Client: The target is an SGNH hydrolase-type esterase domain-containing protein from Bacteroidota: MLWYEDEIQRLEKQRTALTYKPNTLFYGSSSIRQWISLADDFKGLQTVNLGFGGSTLAACAWFFNRVTNGYEPDRLIVYAGDNDLADGRHPQEVAISFEYLAKRVKERYNQLPCYFISLKPSIARWGLIEQFRYTNELIAADIEKNHPDWHWVDIFTPLLNNNGKPNADYFIADGLHLNEKGYQLWSSILHNALALK

The starting minibinder has 89 residues: MSDVEKIEKVAKSNREELIELYKKYKGIYPLNALVSLIDIYLVEDKEEKKEFAELGKDIYERLFEEYGPMPDLFKEALKQIKRLLKELE

In silico complex, binder last:
């Protein structure tokens, strides 16, 4: 976890520089961190981007209390777990890391509405797609069965083309990170999900 | 020398080598079982190290209960995490 320290200190400094009180926390890995249009995409909310580069879901669970210190949000949105699988972790390990994050969220905020964004089907990581699918199944089932404050947000299915492959129109040249069109798709899906809660 | 014994030895003497072992083992099944153990050794603060070790222990115990048989290296990693917890109190 030591190589995240510079990123975590950046997030801690960001908090002290804020001139408003965020009501919506976006937390997770590079897909969150690189969401440059986040504030514009959710103008009706007071958002903060708490993404940190290369983070695993395990790291998100570990740093949650430090990163969220001083925030009193109305909702939490999370995207992480793809880097865990790229590091060779089992889908079950990722699902257990989700449970640990959920435990820390409950201990800190009690009944906070939380939204887990499904792992995305990227071109760059297509070799791992069966682990991605299984991890999504495990976490979605765990949310439905055990975590009533958490809500599953499916962005996996809408990112596929008619052949069941990643739609390249949503990714930048690296085939891993979303372009503006990809983030507009995520924004649209999340606007609908957040209206239900 | 087992891979677990190598990690323990390196952790006592050479932090940079420990980071290189992490990079070498991540993404390689079943050697990736050692990544959580290395994460724990890389933490310098005693209380933080204890919390990392508790998380690693919980992960592996749950894996063994839910997944079934795992490569022996996962068992060896868990045994070493438990020894560290005992030492850290």
């Amino acid at each position: 976890m030591l190589w995240y320290e510079d990123e975590i200190q950046r997030l801690e400094k960001q908090r002290t520089a804020l001139t408003y009180k965020p009501n919506t926390l976006f937390y997770g890995s590079s897909s969150i961190r690189q969401w440059i249009s986040l504030a514009d995409d959710f103008k009706g909310l007071q958002t903060v981007n708490l993404g940190f580069g290369g983070s695993t879901l395990a790291a998100c669970a570990w740093f949650f209390n430090r990163v969220t210190n001083g925030y009193e949000p109305d909702r939490l949105i999370v995207y992480a777990g793809d880097n865990d699988l790229a590091d060779g972790r089992h889908p079950q390990e990722v699902a257990i890391s989700f449970e640990y994050l959920a435990k820390r969220v409950k201990e800190r905020y009690n009944q906070l509405p939380c939204y887990f964004i499904s792992l995305k089907p990227s071109i760059a990581r297509w070799g791992l797609i069966e682990q991605f699918r299984y991890t999504n199944e495990l976490i979605a089932a765990d949310i439905e069965k055990n975590h009533p404050d958490w809500h599953w947000v499916d962005i996996f299915t809408p990112l596929l083309n008619n052949n069941g492959k990643p739609n390249a129109d949503y990714f930048i040249a690296d085939g891993l990170h979303l372009n503006e069109k990809g983030y507009q798709l995520w924004s649209s899906i999340l606007h609908n999900a957040l209206a239900l809660k | 020398m087992s891979d677990v014994e190598k990690i323990e030895k390196v952790a006592k003497s050479n932090r940079e080598e420990l980071i290189e072992l992490y990079k070498k083992y991540k993404g390689i099944y079943p050697l990736n079982a050692l990544v959580s153990l290395i994460d724990i050794y890389l933490v310098e603060d005693k209380e933080e190290k204890k919390e990392f070790a508790e998380l690693g222990k919980d992960i592996y115990e749950r894996l063994f209960e839910e997944y079934g048989p795992m490569p022996d290296l996962f068992k060896e990693a868990l045994k070493q995490i438990k020894r560290l917890l005992k030492e850290l109190e």

Where do they meet?

Consultant: The binder covers the target's M1, L2 and W3, its D87 to H90 stretch, and a helical surface bearing W62, E93, I96, E99 and Y100. All structures and binding changes here are predictions, not measurements. Each step mutates the parent sequence, the best design so far.

Client: Is there any binding penalty from N32Y/Y60K/M70T?

Consultant: Yes, a large predicted penalty. Binder N32 originally hydrogen-bonds to the backbone of target G88, while Y60 and M70 graze target E93 and H90. Tyrosine may crowd position 32, but the variant has no reliable pose to confirm that.

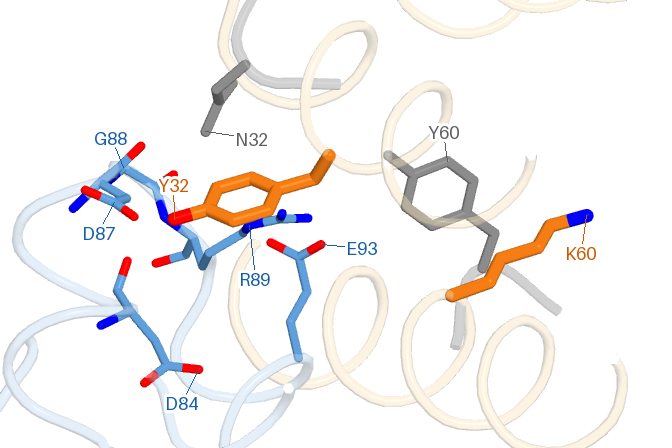
N32Y and Y60K overlaid on the parent pose near target G88 and E93, with old side chains gray, new ones orange and target residues blue. Throughout, dashed lines are the polar contacts of just the one model drawn; a bond that most other predictions lack is treated as absent in the text.

Client: Does it bind better with K26H/Y29F/L55F?

Consultant: No, about the same in prediction, so the parent sequence stays. F55 adds target A58 and W62 to leucine's Y100 contact. However, H26 trades a salt bridge with target D87 for a hydrogen bond, F29 only brushes target H90, and binder D39, E48 and Y67 lose contacts. Gains and losses may cancel.

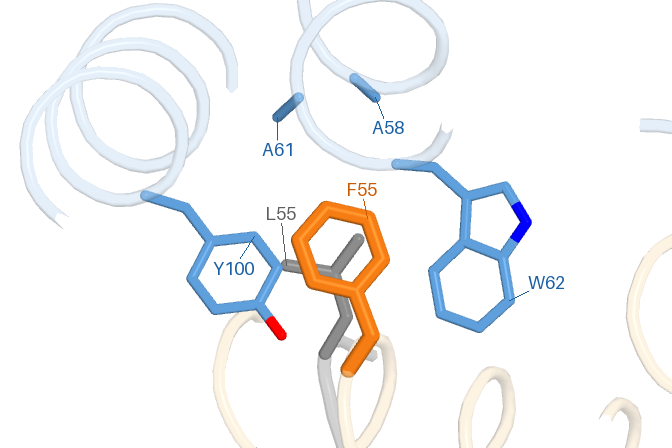
L55F beside target A58, W62 and Y100.

Client: How does predicted affinity change with K26Y/G27L/Y29N?

Consultant: It falls sharply. The original loop holds target D87 through K26's salt bridge and G27's backbone, and rests Y29 against target H90. Replacing flexible glycine could distort it, though the new contacts are uncertain.

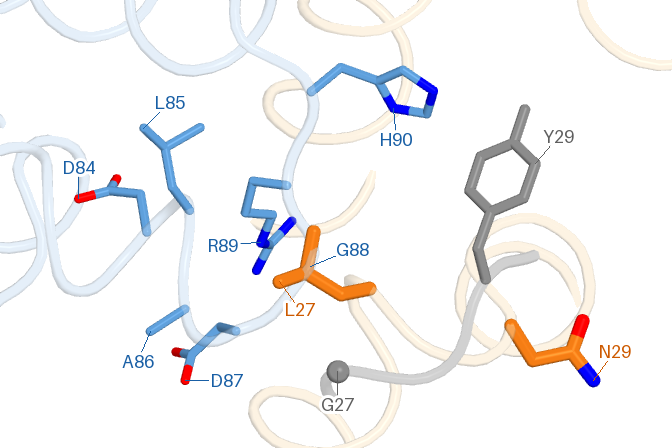
G27L and Y29N overlaid on the parent pose near target D87 and H90.

Client: Does G27E/S36D/L42F make the binder stickier?

Consultant: No, it is predicted to be less sticky, with no dependable pose. Binder S36 normally hydrogen-bonds to target R89, and L42 leans on target W3. Glutamate at 27 might also repel target D87.

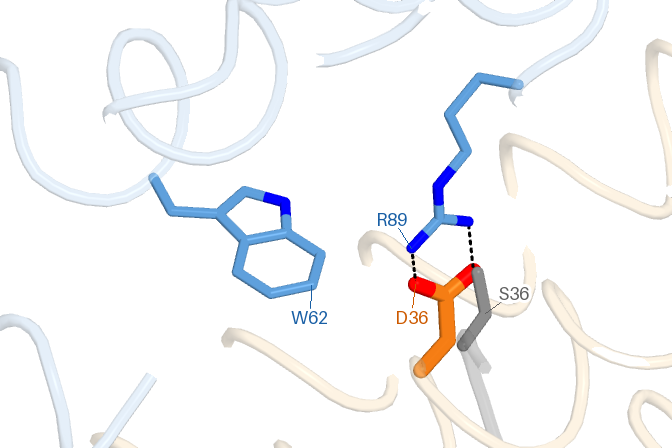
S36D with target W62 and R89.

Client: Does E48H/I59K/F74I make it less effective at binding?

Consultant: Yes, far less, by prediction. The original residues touch target W62, E93 with I96, and H90, respectively. The variant's placement is unclear, but burying lysine's charge beside target I96 could be costly.

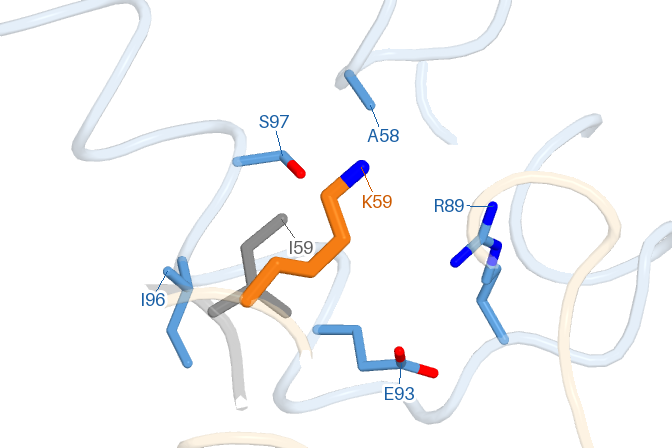
I59K overlaid on the parent pose near target E93 and I96.

Client: Any penalty from N32T/E51I/F74N?

Consultant: Yes, a heavy one is predicted. At stake are N32's hydrogen bond to target G88, E51's packing against target W62 and F74's against target H90. Without a trustworthy pose, I can't say which matters most.

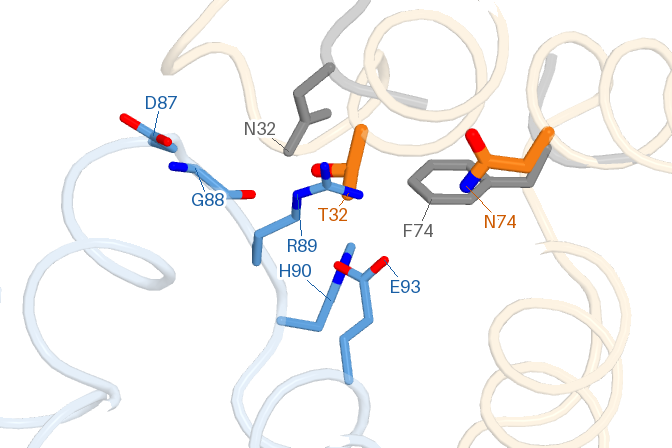
N32T and F74N overlaid on the parent pose near target G88 and H90.

Client: Is binding better with L63A/Y67F/M70N?

Consultant: No, it is computed to be much worse. Binder L63 sits against target E93, and Y67 against target H90 and Q92, with M70 near that histidine. Alanine may leave a gap, although the new arrangement is unresolved.

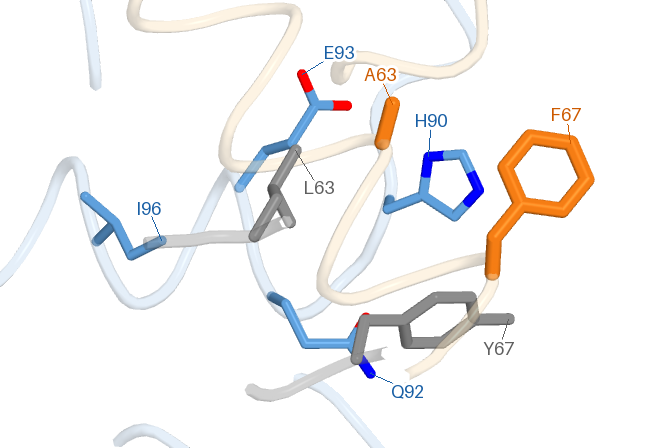
Y67F and L63A overlaid on the parent pose near target H90, Q92 and E93.

Client: Describe the change in predicted affinity from E66K.

Consultant: It falls. Binder E66, on helix 4, has no steady target partner, and the lysine variant cannot be placed reliably, so contacts don't explain this result.

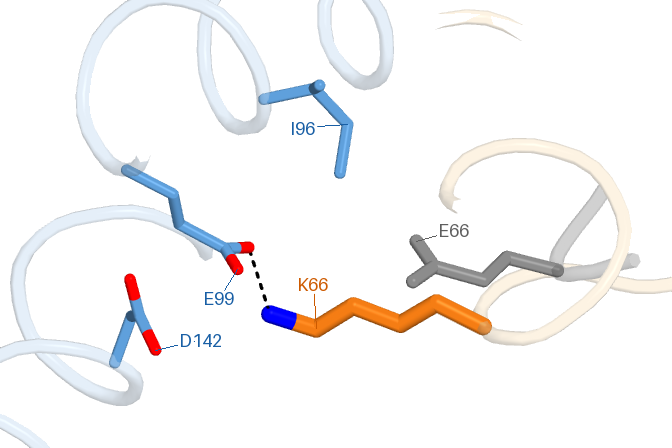
E66K with target I96, E99 and D142.

Client: Is the binder stickier with Y22W/L42M/L63Q?

Consultant: No, far less sticky, as modelled. Binder Y22 and L42 both lie against target W3, and L63 against target E93. Reshaping the tryptophan's surroundings or making position 63 polar might hurt, but no clear pose emerges.

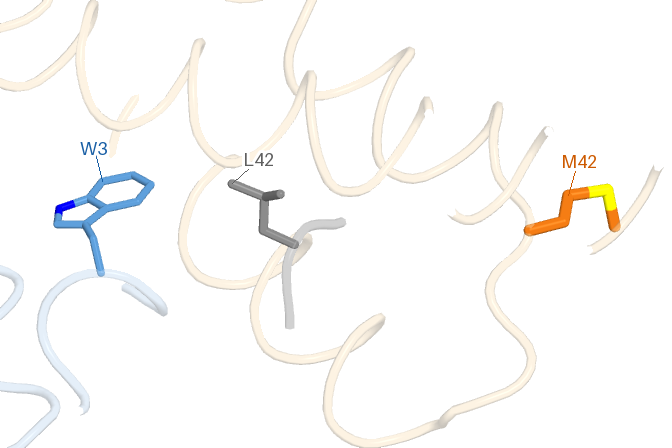
L42M overlaid on the parent pose near target W3.

Client: Does Y22W/K26S/E51Q render it less effective?

Consultant: Yes, predicted binding is much weaker, and the geometry uncertain. Serine cannot keep K26's salt bridge with target D87, and the other mutations alter side chains touching target W3 and W62. Y22W recurs here, but never appears alone.

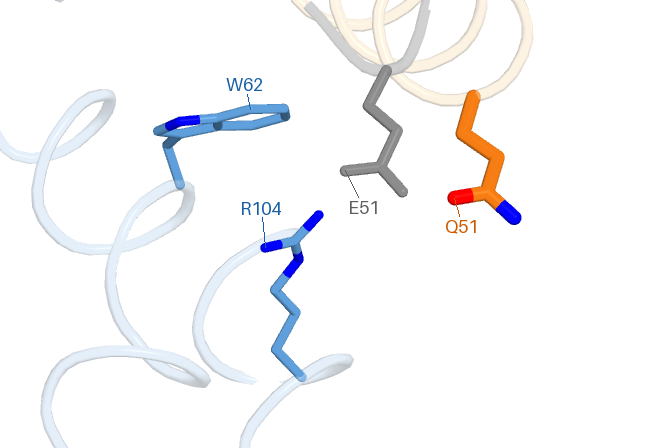
E51Q overlaid on the parent pose near target W62 and R104.

Client: Does Y29T carry a penalty?

Consultant: Yes, a predicted one. Binder Y29 lies against target H90, and threonine may be too short to reach. Its position is uncertain, but that reading fits the earlier tolerance of aromatic F29.

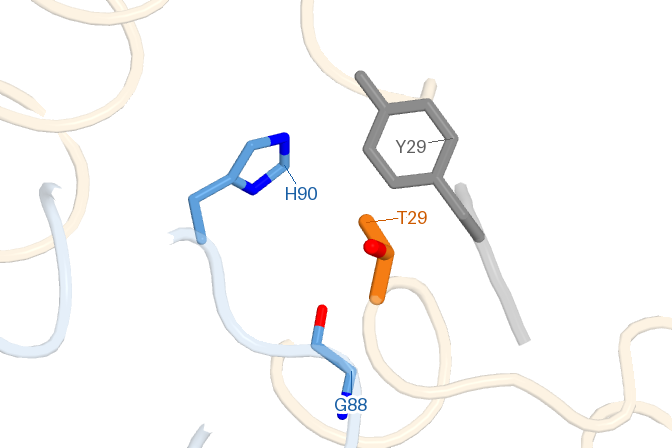
Y29T overlaid on the parent pose near target G88 and H90.

Client: Does S36D/D39F/E51R improve binding?

Consultant: No, it is predicted to worsen, without a settled pose. Binder S36 and D39 engage target R89, D39 also hydrogen-bonds to target M1's backbone, and E51 touches target W62. Phenylalanine cannot replace aspartate's polar interactions, which may contribute.

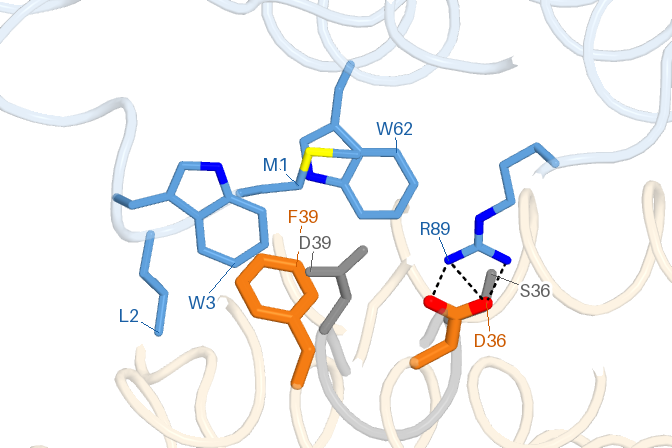
D39F and S36D with target M1, W3 and R89.

Client: What happens to predicted affinity with P30G?

Consultant: It rises, and P30G enters the parent sequence. Neither residue at this loop position steadily touches the target, so glycine may help by letting its neighbours settle. Binder Y22 gains a hydrogen bond to target W3, and N32 gains packing and a backbone hydrogen bond with target R89. Meanwhile, binder D39 loses its salt bridge, and E48 and Y67 lose packing against target W62 and H90.

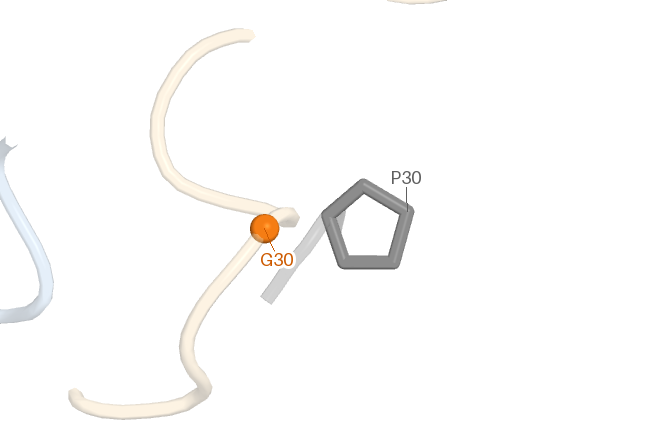
P30G in the binder.

Client: Does R62I make this parent sequence stickier?

Consultant: No, far less sticky in the predictions. Binder R62 lies along target I96 and forms a salt bridge with E99. Isoleucine lacks both the reach and the charge, a plausible cause, though its contacts are unknown.

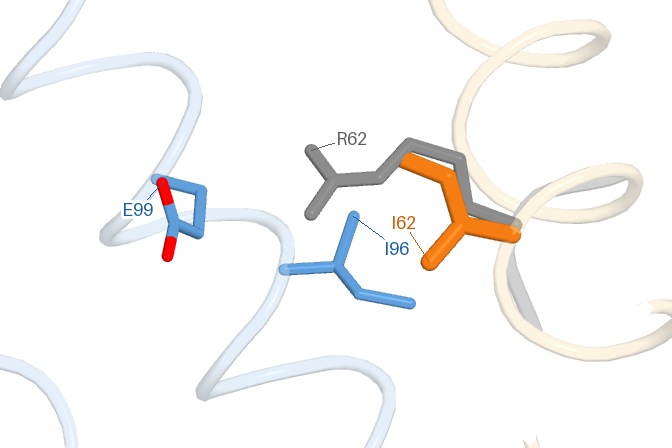
R62I with target I96 and E99.

Client: Is the binder less effective with N32S/D58K/E66K?

Consultant: No, it is predicted to be far more effective, and all three carry forward. S32 packs against target R89, as asparagine does, and adds a hydrogen bond to target E93. Position 58 goes from skimming target Y100 to no steady contact. K66 reaches target I96 and forms salt bridges with E99 and D142, acids that glutamate would tend to repel. Binder R62, Y67 and F74 also gain packing. Since E66K alone ranks worse in the starting sequence, any benefit seems to depend on the other mutations, possibly including P30G. None earns sole credit.

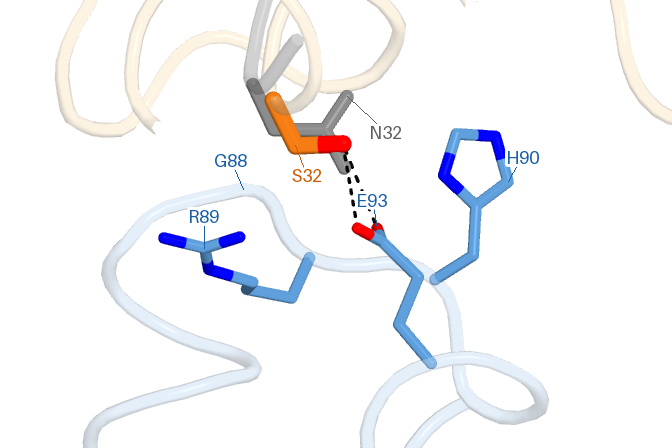
N32S beside target R89 and E93.

Client: Any binding penalty from I59F?

Consultant: None; it's a predicted bonus, and the mutation is kept. In the parent sequence, I59 touches target I96, whereas F59 spreads across target E93, I96 and S97. The broader ring probably fills that space better. Binder Y60 also gains hydrogen bonds to target R89 and E93.

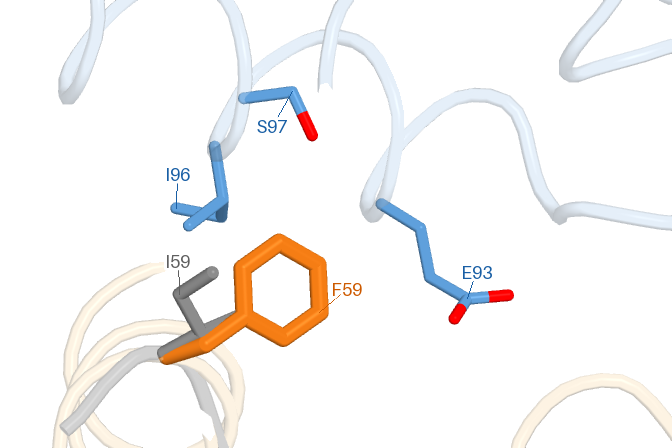
I59F beside target E93, I96 and S97.

Client: Which design ranks highest overall?

Consultant: P30G/N32S/D58K/I59F/E66K, which ranks far above the start and has a confidently predicted interface: MSDVEKIEKVAKSNREELIELYKKYKGIYGLSALVSLIDIYLVEDKEEKKEFAELGKKFYERLFEKYGPMPDLFKEALKQIKRLLKELE

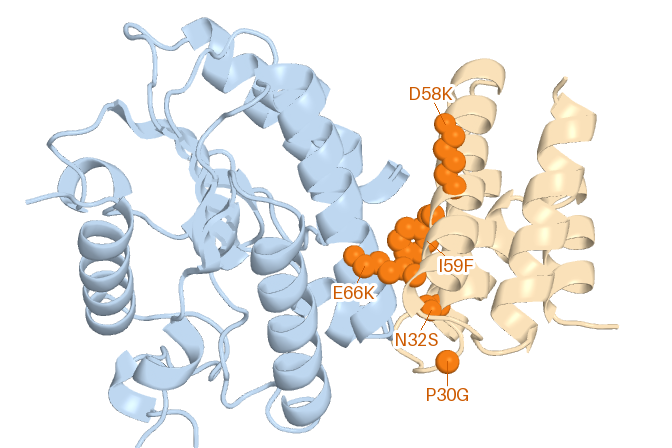
The final complex, with the target pale blue, the binder pale orange and side chains differing from the start as orange spheres.

Client: So what does this target want from a binder?

Consultant: The predictions favor hydrophobic packing from helix 4, bordered by long, positive side chains. Binder F52 and L55 cover target W62, while F59, L63 and Y67 gather around target I96. Binder R62 and K66 pair with target E99, and K66 also with D142.

Around the target's D87 to E93 stretch, they favor binder glycines at 27 and 30, aromatic rings at 29 and 74, small polar residues at 32 and 36, and Y60 for hydrogen bonding. Binder Y22, D39 and L42 hold target W3.

They disfavor R62I and Y29T, each seen alone. More tentatively, since these mutations come in groups, they suggest avoiding bulk at binder positions 27 and 32, charge at 59, and small or polar replacements at 63 and 74.